The target is a bacterial DUF433 domain-containing protein.

Target sequence: MTAEAPVIHRDPEILGGTRVFVGTRVPMKTLLDYLEVGDSLDEFLDYFPSVGREQAIAALEMDASKR

Starting minibinder: SKAEKAELRELIKKAGLSKKELKEIEKAVLGSGDAHEKDKEKEAQKAFNAIIKAADKLGAGEIKDFAKRLFAKIPDLEEIILIFTTVLSEARLQ

Predicted structure:
């Protein structure tokens, strides 16, 4: 069990409660969309350096477990 | 904000921005502010400056002008960011 607190959260003041990486305004969906069109995780992190690599990997693991 | 999204869609189409260029604007929109900043006006100013800078760098003058109008018209930064991210994501994923 992870508490979600370190990686992804919803804040009604940020993008209407969209799931974003904690400490950023970058949606979890943006990462998924990047990967869907063939971009690499490294490419995503280069565009959004405020998102940590460990943070992104943890979010992907959480997303996979919810499918 | 349907009208604003429709206008931005047309401006992006007219500018003919590449996927890489769209990512640059998206980076500015999503990566500019401190999400924890309690001063909403300061956060909005940072976001505005980043979006304007990216549009200038890309020579996207009509998008720059659109951003100026949007920030003057809409007081809620969250709504402005949603307009940009929705349209930019659509354009990039086409």
């Amino acid at each position: 069990m992870t508490a979600e607190a370190p990686v992804i959260h919803r804040d009604p003041e940020i993008l209407g409660g969209t799931r974003v990486f904690v400490g950023t305004r970058v949606p979890m969906k943006t990462l998924l969309d990047y990967l869907e069109v063939g971009d690499s995780l490294d490419e995503f992190l280069d565009y959004f350096p405020s998102v940590g690599r460990e943070q992104a990997i943890a979010a992907l693991e959480m997303d996979a477990s919810k499918r | 904000s349907k009208a604003e999204k429709a206008e931005l869609r047309e401006l992006i189409k007219k500018a003919g921005l590449s996927k890489k260029e769209l990512k640059e604007i998206e980076k500015a929109v999503l990566g500019s502010g401190d999400a924890h900043e309690k001063d909403k006006e300061k956060e909005a100013q940072k976001a505005f400056n980043a979006i304007i800078k990216a549009a200038d760098k890309l020579g996207a003058g009509e998008i720059k002008d659109f951003a100026k109008r949007l920030f003057a018209k809409i007081p809620d930064l969250e709504e402005i960011i949603l307009i940009f991210t929705t349209v930019l994501s659509e354009a990039r994923l086409q």

Every structure and every effect on binding described here comes from a prediction model's assessment of the interface, not from measurement.

## Mutant 1: E26Q

E26, on binder helix 2, hydrogen-bonds to target Y34. The E26Q variant is predicted to bind about as tightly as the starting design, which stays in place. Q26 only grazes target T30, Y34 and F48. Two gains may offset the lost bond: binder E24 hydrogen-bonds to target Y47, and binder R92 forms a salt bridge with target D39.

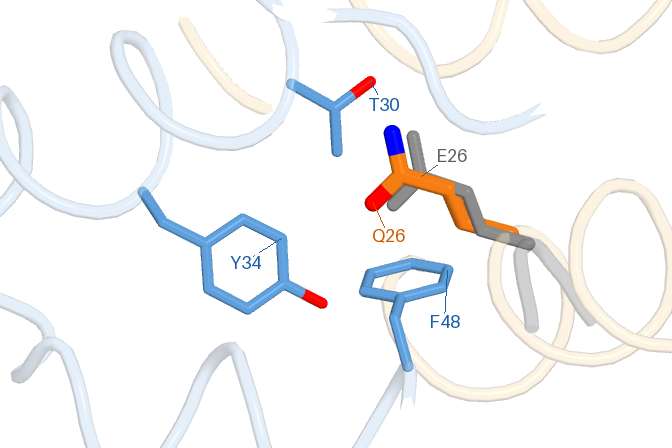
E26Q beside target T30, Y34 and F48, with the old side chain gray, the new one orange and target residues blue. Only one of the repeated predictions is pictured each time, with dashes for its possible hydrogen bonds; the text counts only contacts that most of the models share.

## Mutant 2: T85N

T85, on binder helix 5, has no consistent partner on the target. Per the model, T85N probably boosts affinity, and it is kept. N85 merely brushes target P27, while binder E78 gains packing against target E13 and binder S89 loses its hydrogen bond to target D33. These contacts don't readily explain the improvement.

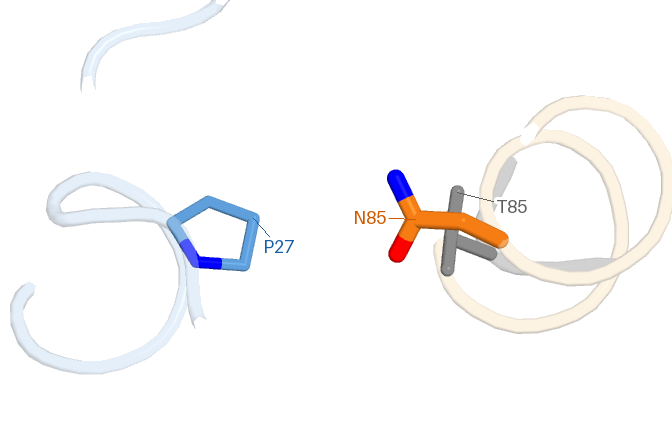
T85N beside target P27.

## Mutant 3: A35P and A47V

Binder A35 sits in a loop against target T24, while A47, on helix 3, makes no lasting contact. After A35P and A47V, the binder is predicted to hold on more tightly than the best design so far, and both carry forward. P35 covers target I14, G23 and T24, and V47 still has no partner. Proline plausibly adds surface and stiffens the loop, but neither mutation is tested alone.

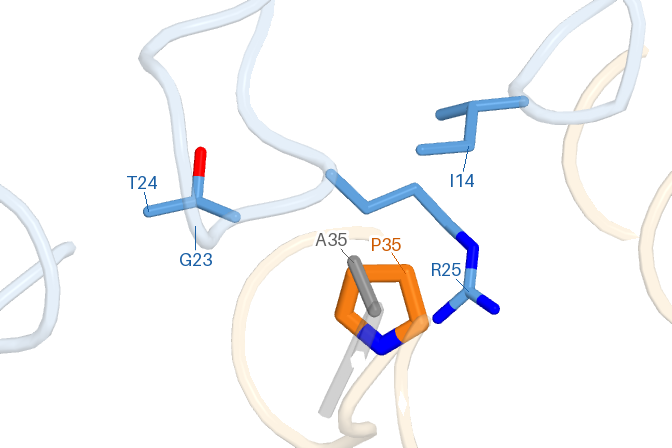
A35P with target I14, G23, T24 and R25.

## Mutant 4: K23L and E78D

K23, on binder helix 2, lies against target Y34 and Y47 and pairs with D39. Binder E78, on helix 5, rests against target E13 and R25, salt-bridges to R25 and hydrogen-bonds to the L15 backbone. Relative to the best design so far, K23L with E78D is expected to bind far worse. The model cannot place this binder reliably. Aspartate may be too short to reach both L15 and R25, though losing the lysine could also matter.

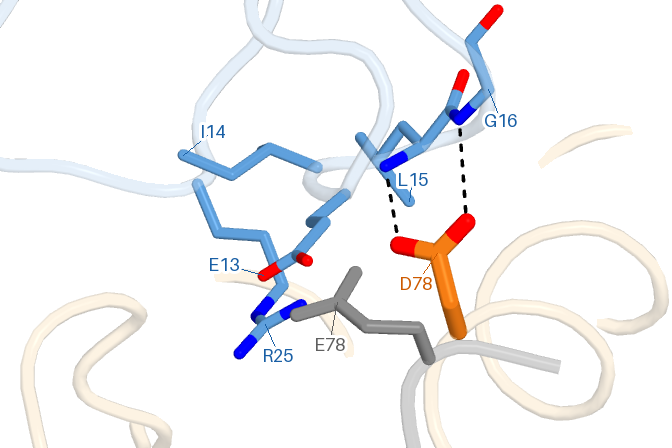
E78D with target E13 to G16 and R25.

## Mutant 5: E26Q

Binder E26 still hydrogen-bonds to target Y34, now in a design carrying N85, P35 and V47. On this prediction, E26Q would make binding stronger, and it is adopted. Q26 again only skims target T30, Y34 and F48, and binder R92 again gains the salt bridge to target D39. The contacts resemble those of mutant 1 and don't explain the difference, so the mutation's value seems to depend on its background.

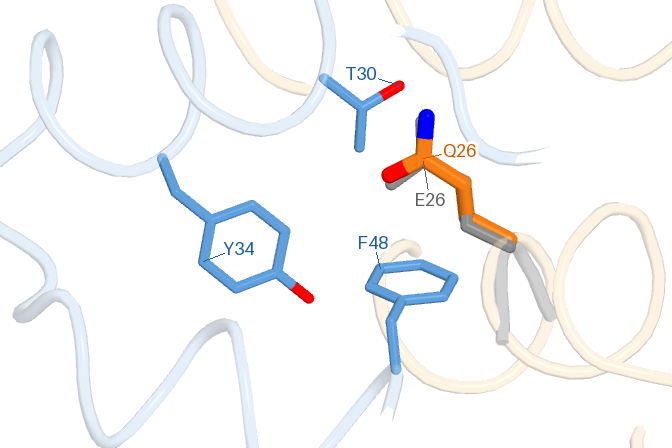
E26Q with target T30, Y34 and F48.

## Mutant 6: L77F

L77, on binder helix 5, just reaches target R25. The L77F variant is predicted to bind less tightly than the best design so far. F77 stays equally marginal, although binder L30 now meets target T30 and the backbone of binder S32 hydrogen-bonds to target R25. The ring may add bulk with nowhere useful to go.

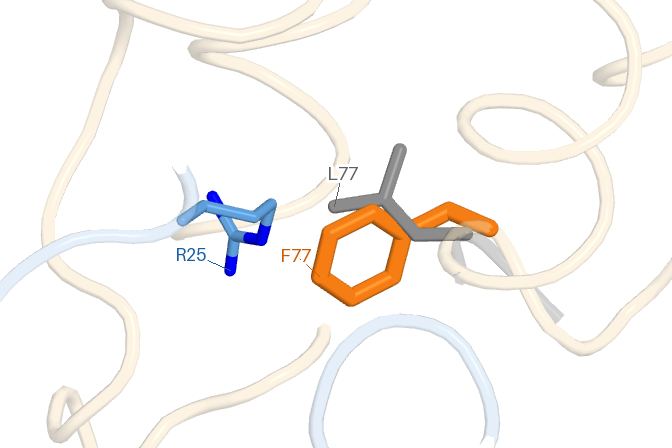
L77F beside target R25.

## Mutant 7: L82Q

L82, also on binder helix 5, packs against target L15. Per the model, L82Q probably lowers affinity, so leucine stays. Q82 keeps the contact, but a polar amide is presumably a poorer partner for that hydrophobic side chain.

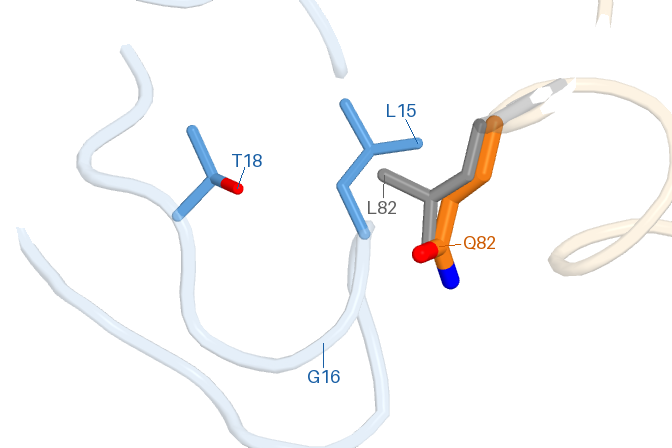
L82Q with target L15, G16 and T18.

## Mutant 8: E43K

E43, on binder helix 3, forms a salt bridge with target R25. After E43K, the modelled binder holds on far more loosely than the best design so far. K43 hardly meets R25, and the binder's S32 backbone bond to that arginine reappears. Reversing the charge likely turns attraction into repulsion.

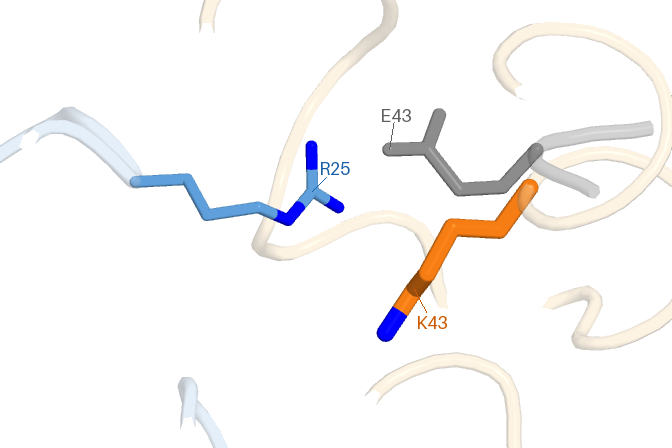
E43K beside target R25.

## Mutant 9: K20Y and E43Q

K20, on binder helix 2, grazes target Y47, and binder E43 pairs with target R25. Relative to the best design so far, K20Y with E43Q is expected to bind worse. Y20 remains at the fringe of Y47, and Q43 only brushes R25. The missing salt bridge is a likely cause, though the tyrosine's share cannot be separated.

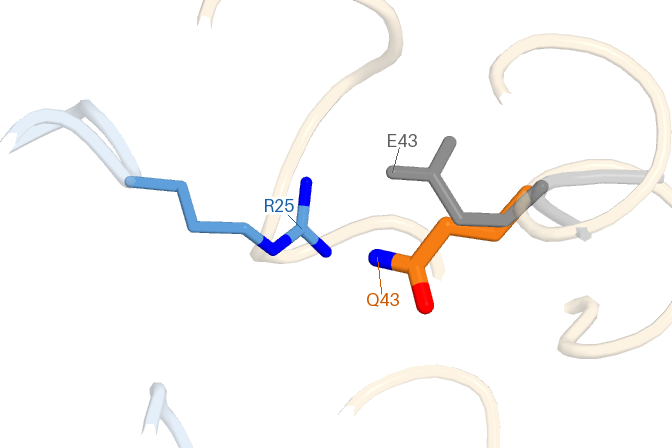
E43Q beside target R25.

## Mutant 10: L30P

L30, on binder helix 2, nestles against target P27 and F48. On this prediction, L30P would make binding much weaker. No dependable arrangement of the complex emerges. Proline probably distorts the helix as well as removing the leucine's hydrophobic reach.

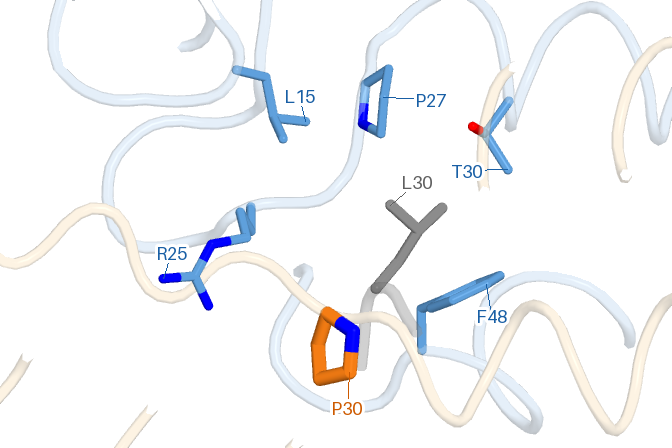
L30P laid onto the earlier design's pose, with target L15, R25, P27, T30 and F48.

## Mutant 11: E78L and R92M

Binder E78 engages target R25 and the L15 backbone, while R92, further along helix 5, lies on target Y34 and pairs with D39. The variant with E78L and R92M is predicted to bind less tightly than the best design so far. L78 packs against L15, M92 keeps Y34, and binder Q26 gains a hydrogen bond to that tyrosine. This apparently cannot repay the loss of both salt bridges and the L15 backbone bond.

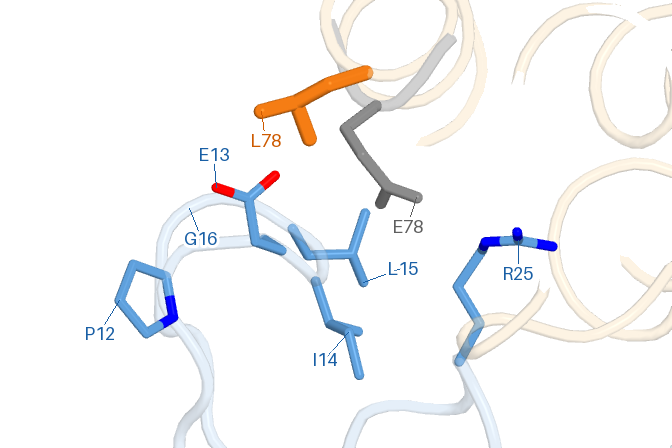
E78L with target P12 to G16 and R25.

## Mutant 12: E78H

Here binder E78, with its links to target R25 and the L15 backbone, changes alone. Per the model, E78H probably lowers affinity sharply. H78 keeps the backbone bond and leans on target I14 and L15, but the salt bridge goes and binder P35 loses touch with I14. That points to the negative charge as an important part of what glutamate supplies.

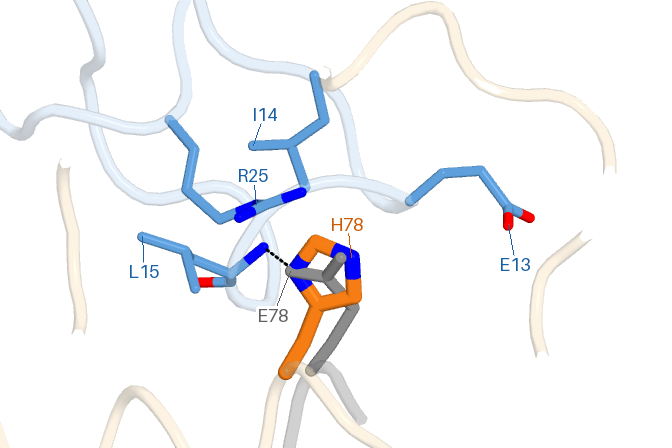
E78H with target E13, I14, L15 and R25.

## Mutant 13: K23S and L30I

Binder K23 lies across target Y34 and Y47 and salt-bridges to the target's D39 and E43. Binder L30 touches target P27 and F48. After K23S and L30I, the binder is predicted to hold on more tightly than the best design so far, and both are retained.

S23 still meets both tyrosines and hydrogen-bonds to Y34, while I30 sits against target R25, V26 and F48. Binder Q26 now hydrogen-bonds to Y34 and packs against F48, and binder P35 picks up target G23 again. The smaller serine and branched isoleucine may together seat helix 2 well enough to outweigh the lost salt bridges.

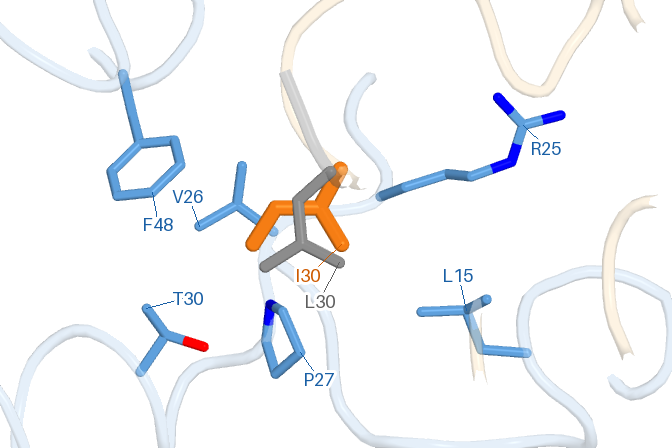
L30I with target L15, R25, V26, P27, T30 and F48.

## Mutant 14: G33Q

G33, in a binder loop, makes only glancing contact with target R25. Relative to the best design so far, G33Q is expected to bind far worse. Q33 engages R25 no better, and binder E43 stops packing against it, though the binder's G31 backbone gains a hydrogen bond to target S50. The loop may need a conformation that glycine adopts more easily.

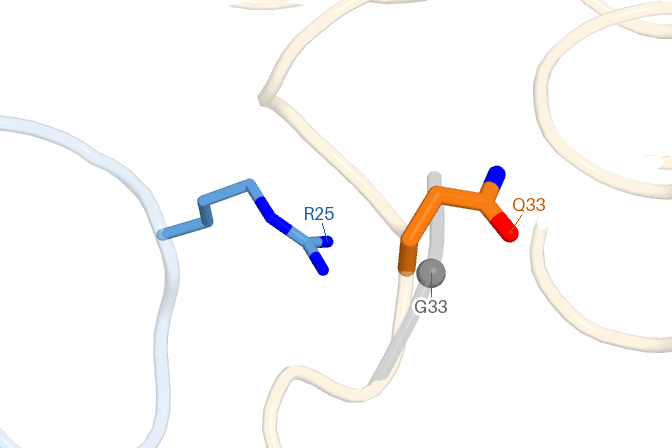
G33Q beside target R25.

## Mutant 15: S23F

Binder S23 fits against target Y34 and Y47, hydrogen-bonding to the former. On this prediction, S23F would make binding much weaker. F23 touches both tyrosines and target V37 but cannot make that bond. Despite some new packing nearby, binder Q26, E43 and E78 lose theirs against target F48, R25 and L15, respectively. The ring probably shifts the binder out of its seat.

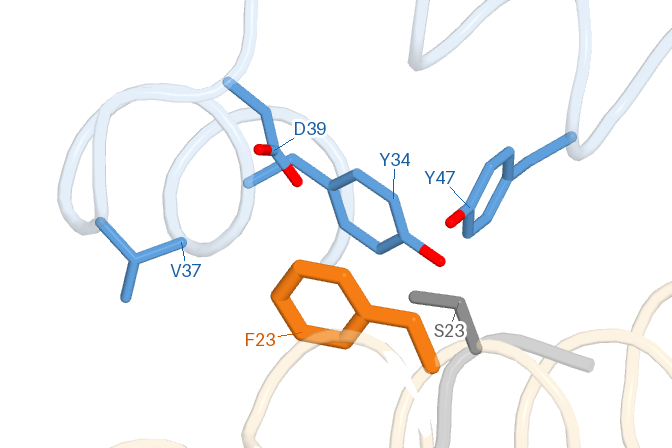
S23F with target Y34, V37, D39 and Y47.

## Mutant 16: E78Y and L82W

Binder E78 bonds to and packs against both target L15 and R25, and binder L82 also rests on L15. The variant with E78Y and L82W is predicted to bind far less tightly than the best design so far. Y78 contacts target I14, L15 and R25 and hydrogen-bonds to R25, while W82 stays on L15. A neutral hydrogen bond is likely a poor trade for the salt bridge and backbone bond, and two large rings may crowd the site.

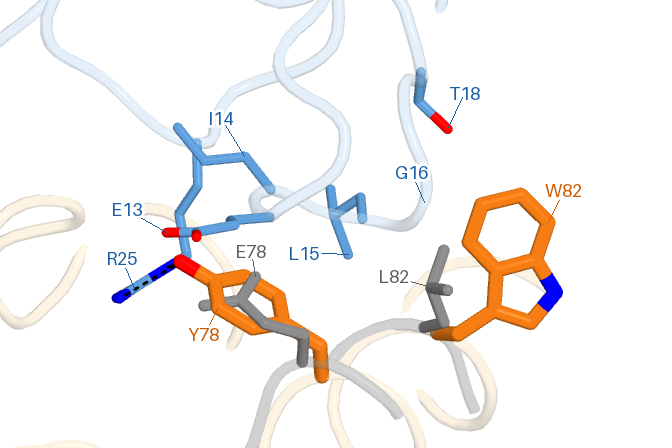
E78Y and L82W with target E13 to G16, T18 and R25.

## Mutant 17: E78Q and L93F

Binder E78 spans target L15 and R25, and L93, at the end of helix 5, touches target D33. Per the model, E78Q with L93F probably lowers affinity greatly. Q78 keeps only the L15 backbone bond, while F93 spreads over target D33, E36 and V37. Glutamine nearly matches glutamate in shape, so the lost charge is again suspect, although F93 may contribute.

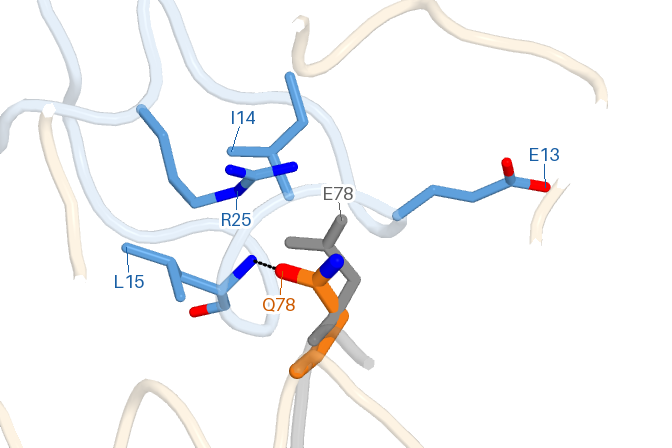
E78Q with target E13, I14, L15 and R25.

## Mutant 18: S23M and I30Y

Binder S23 sits against target Y34 and Y47, and binder I30 against target R25, V26 and F48. After S23M and I30Y, the binder is predicted to hold on far more loosely than the best design so far. Its placement is too uncertain for contacts to be read. Both side chains grow, and either could overfill the space between helix 2 and the target.

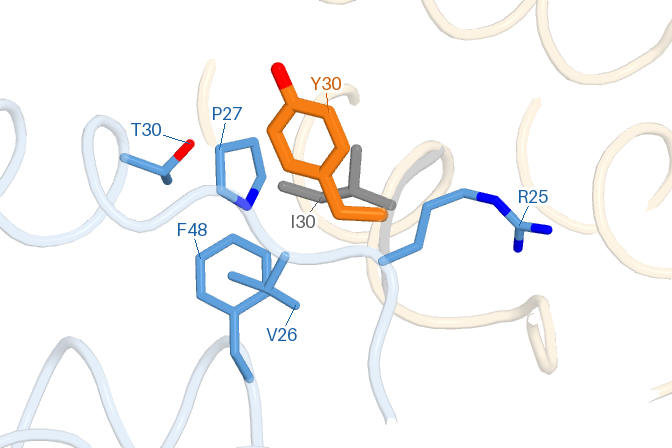
I30Y with target R25, V26, P27, T30 and F48.

## The best design and what the predictions favor

The best design overall is mutant 13, which carries K23S, E26Q, L30I, A35P, A47V and T85N. It is predicted to bind far better than the start, with a confidently modelled interface.

Final sequence: SKAEKAELRELIKKAGLSKKELSEIQKAVIGSGDPHEKDKEKEAQKVFNAIIKAADKLGAGEIKDFAKRLFAKIPDLEEIILIFNTVLSEARLQ

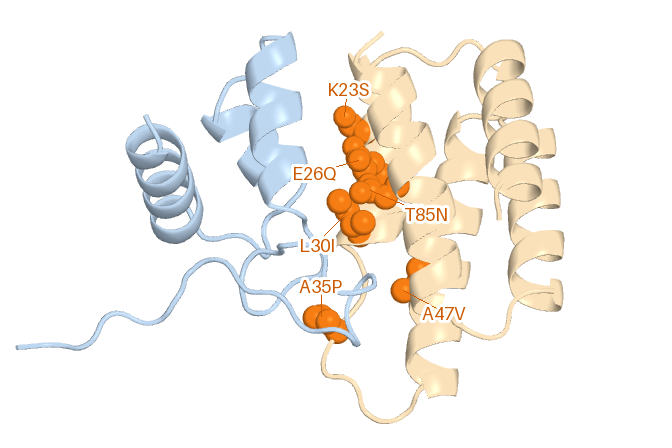
The final complex, with the target pale blue, the binder pale orange and side chains that differ from the start as orange spheres.

The predictions favor glutamates at binder positions 43 and 78, both paired with target R25, with E78 also bonding to the L15 backbone. Every mutant replacing either fares worse, and the bond from binder S32 to R25 that often appears in them never makes up the loss. Target L15 is covered by binder I81 and L82, and at 82 leucine is preferred to polar glutamine.

On binder helix 2, the favored combination is a small polar serine at 23 and glutamine at 26, both bonding to target Y34, with isoleucine at 30 against target V26 and F48. The following loop does best with glycine at 33, and its P35 lies over target I14 and G23 to R25. Near the binder's C terminus, R92 meets target Y34 and D39 and L93 rests on target D33, though neither is tested alone.

The predictions argue against removing the negative charges around target R25, placing proline at binder position 30, or putting bulky side chains at 23 and 30. Every mutant that introduces an aromatic ring is predicted to bind worse, even where the ring reaches more of the target, so close fit and matched charge appear to matter more here than added surface.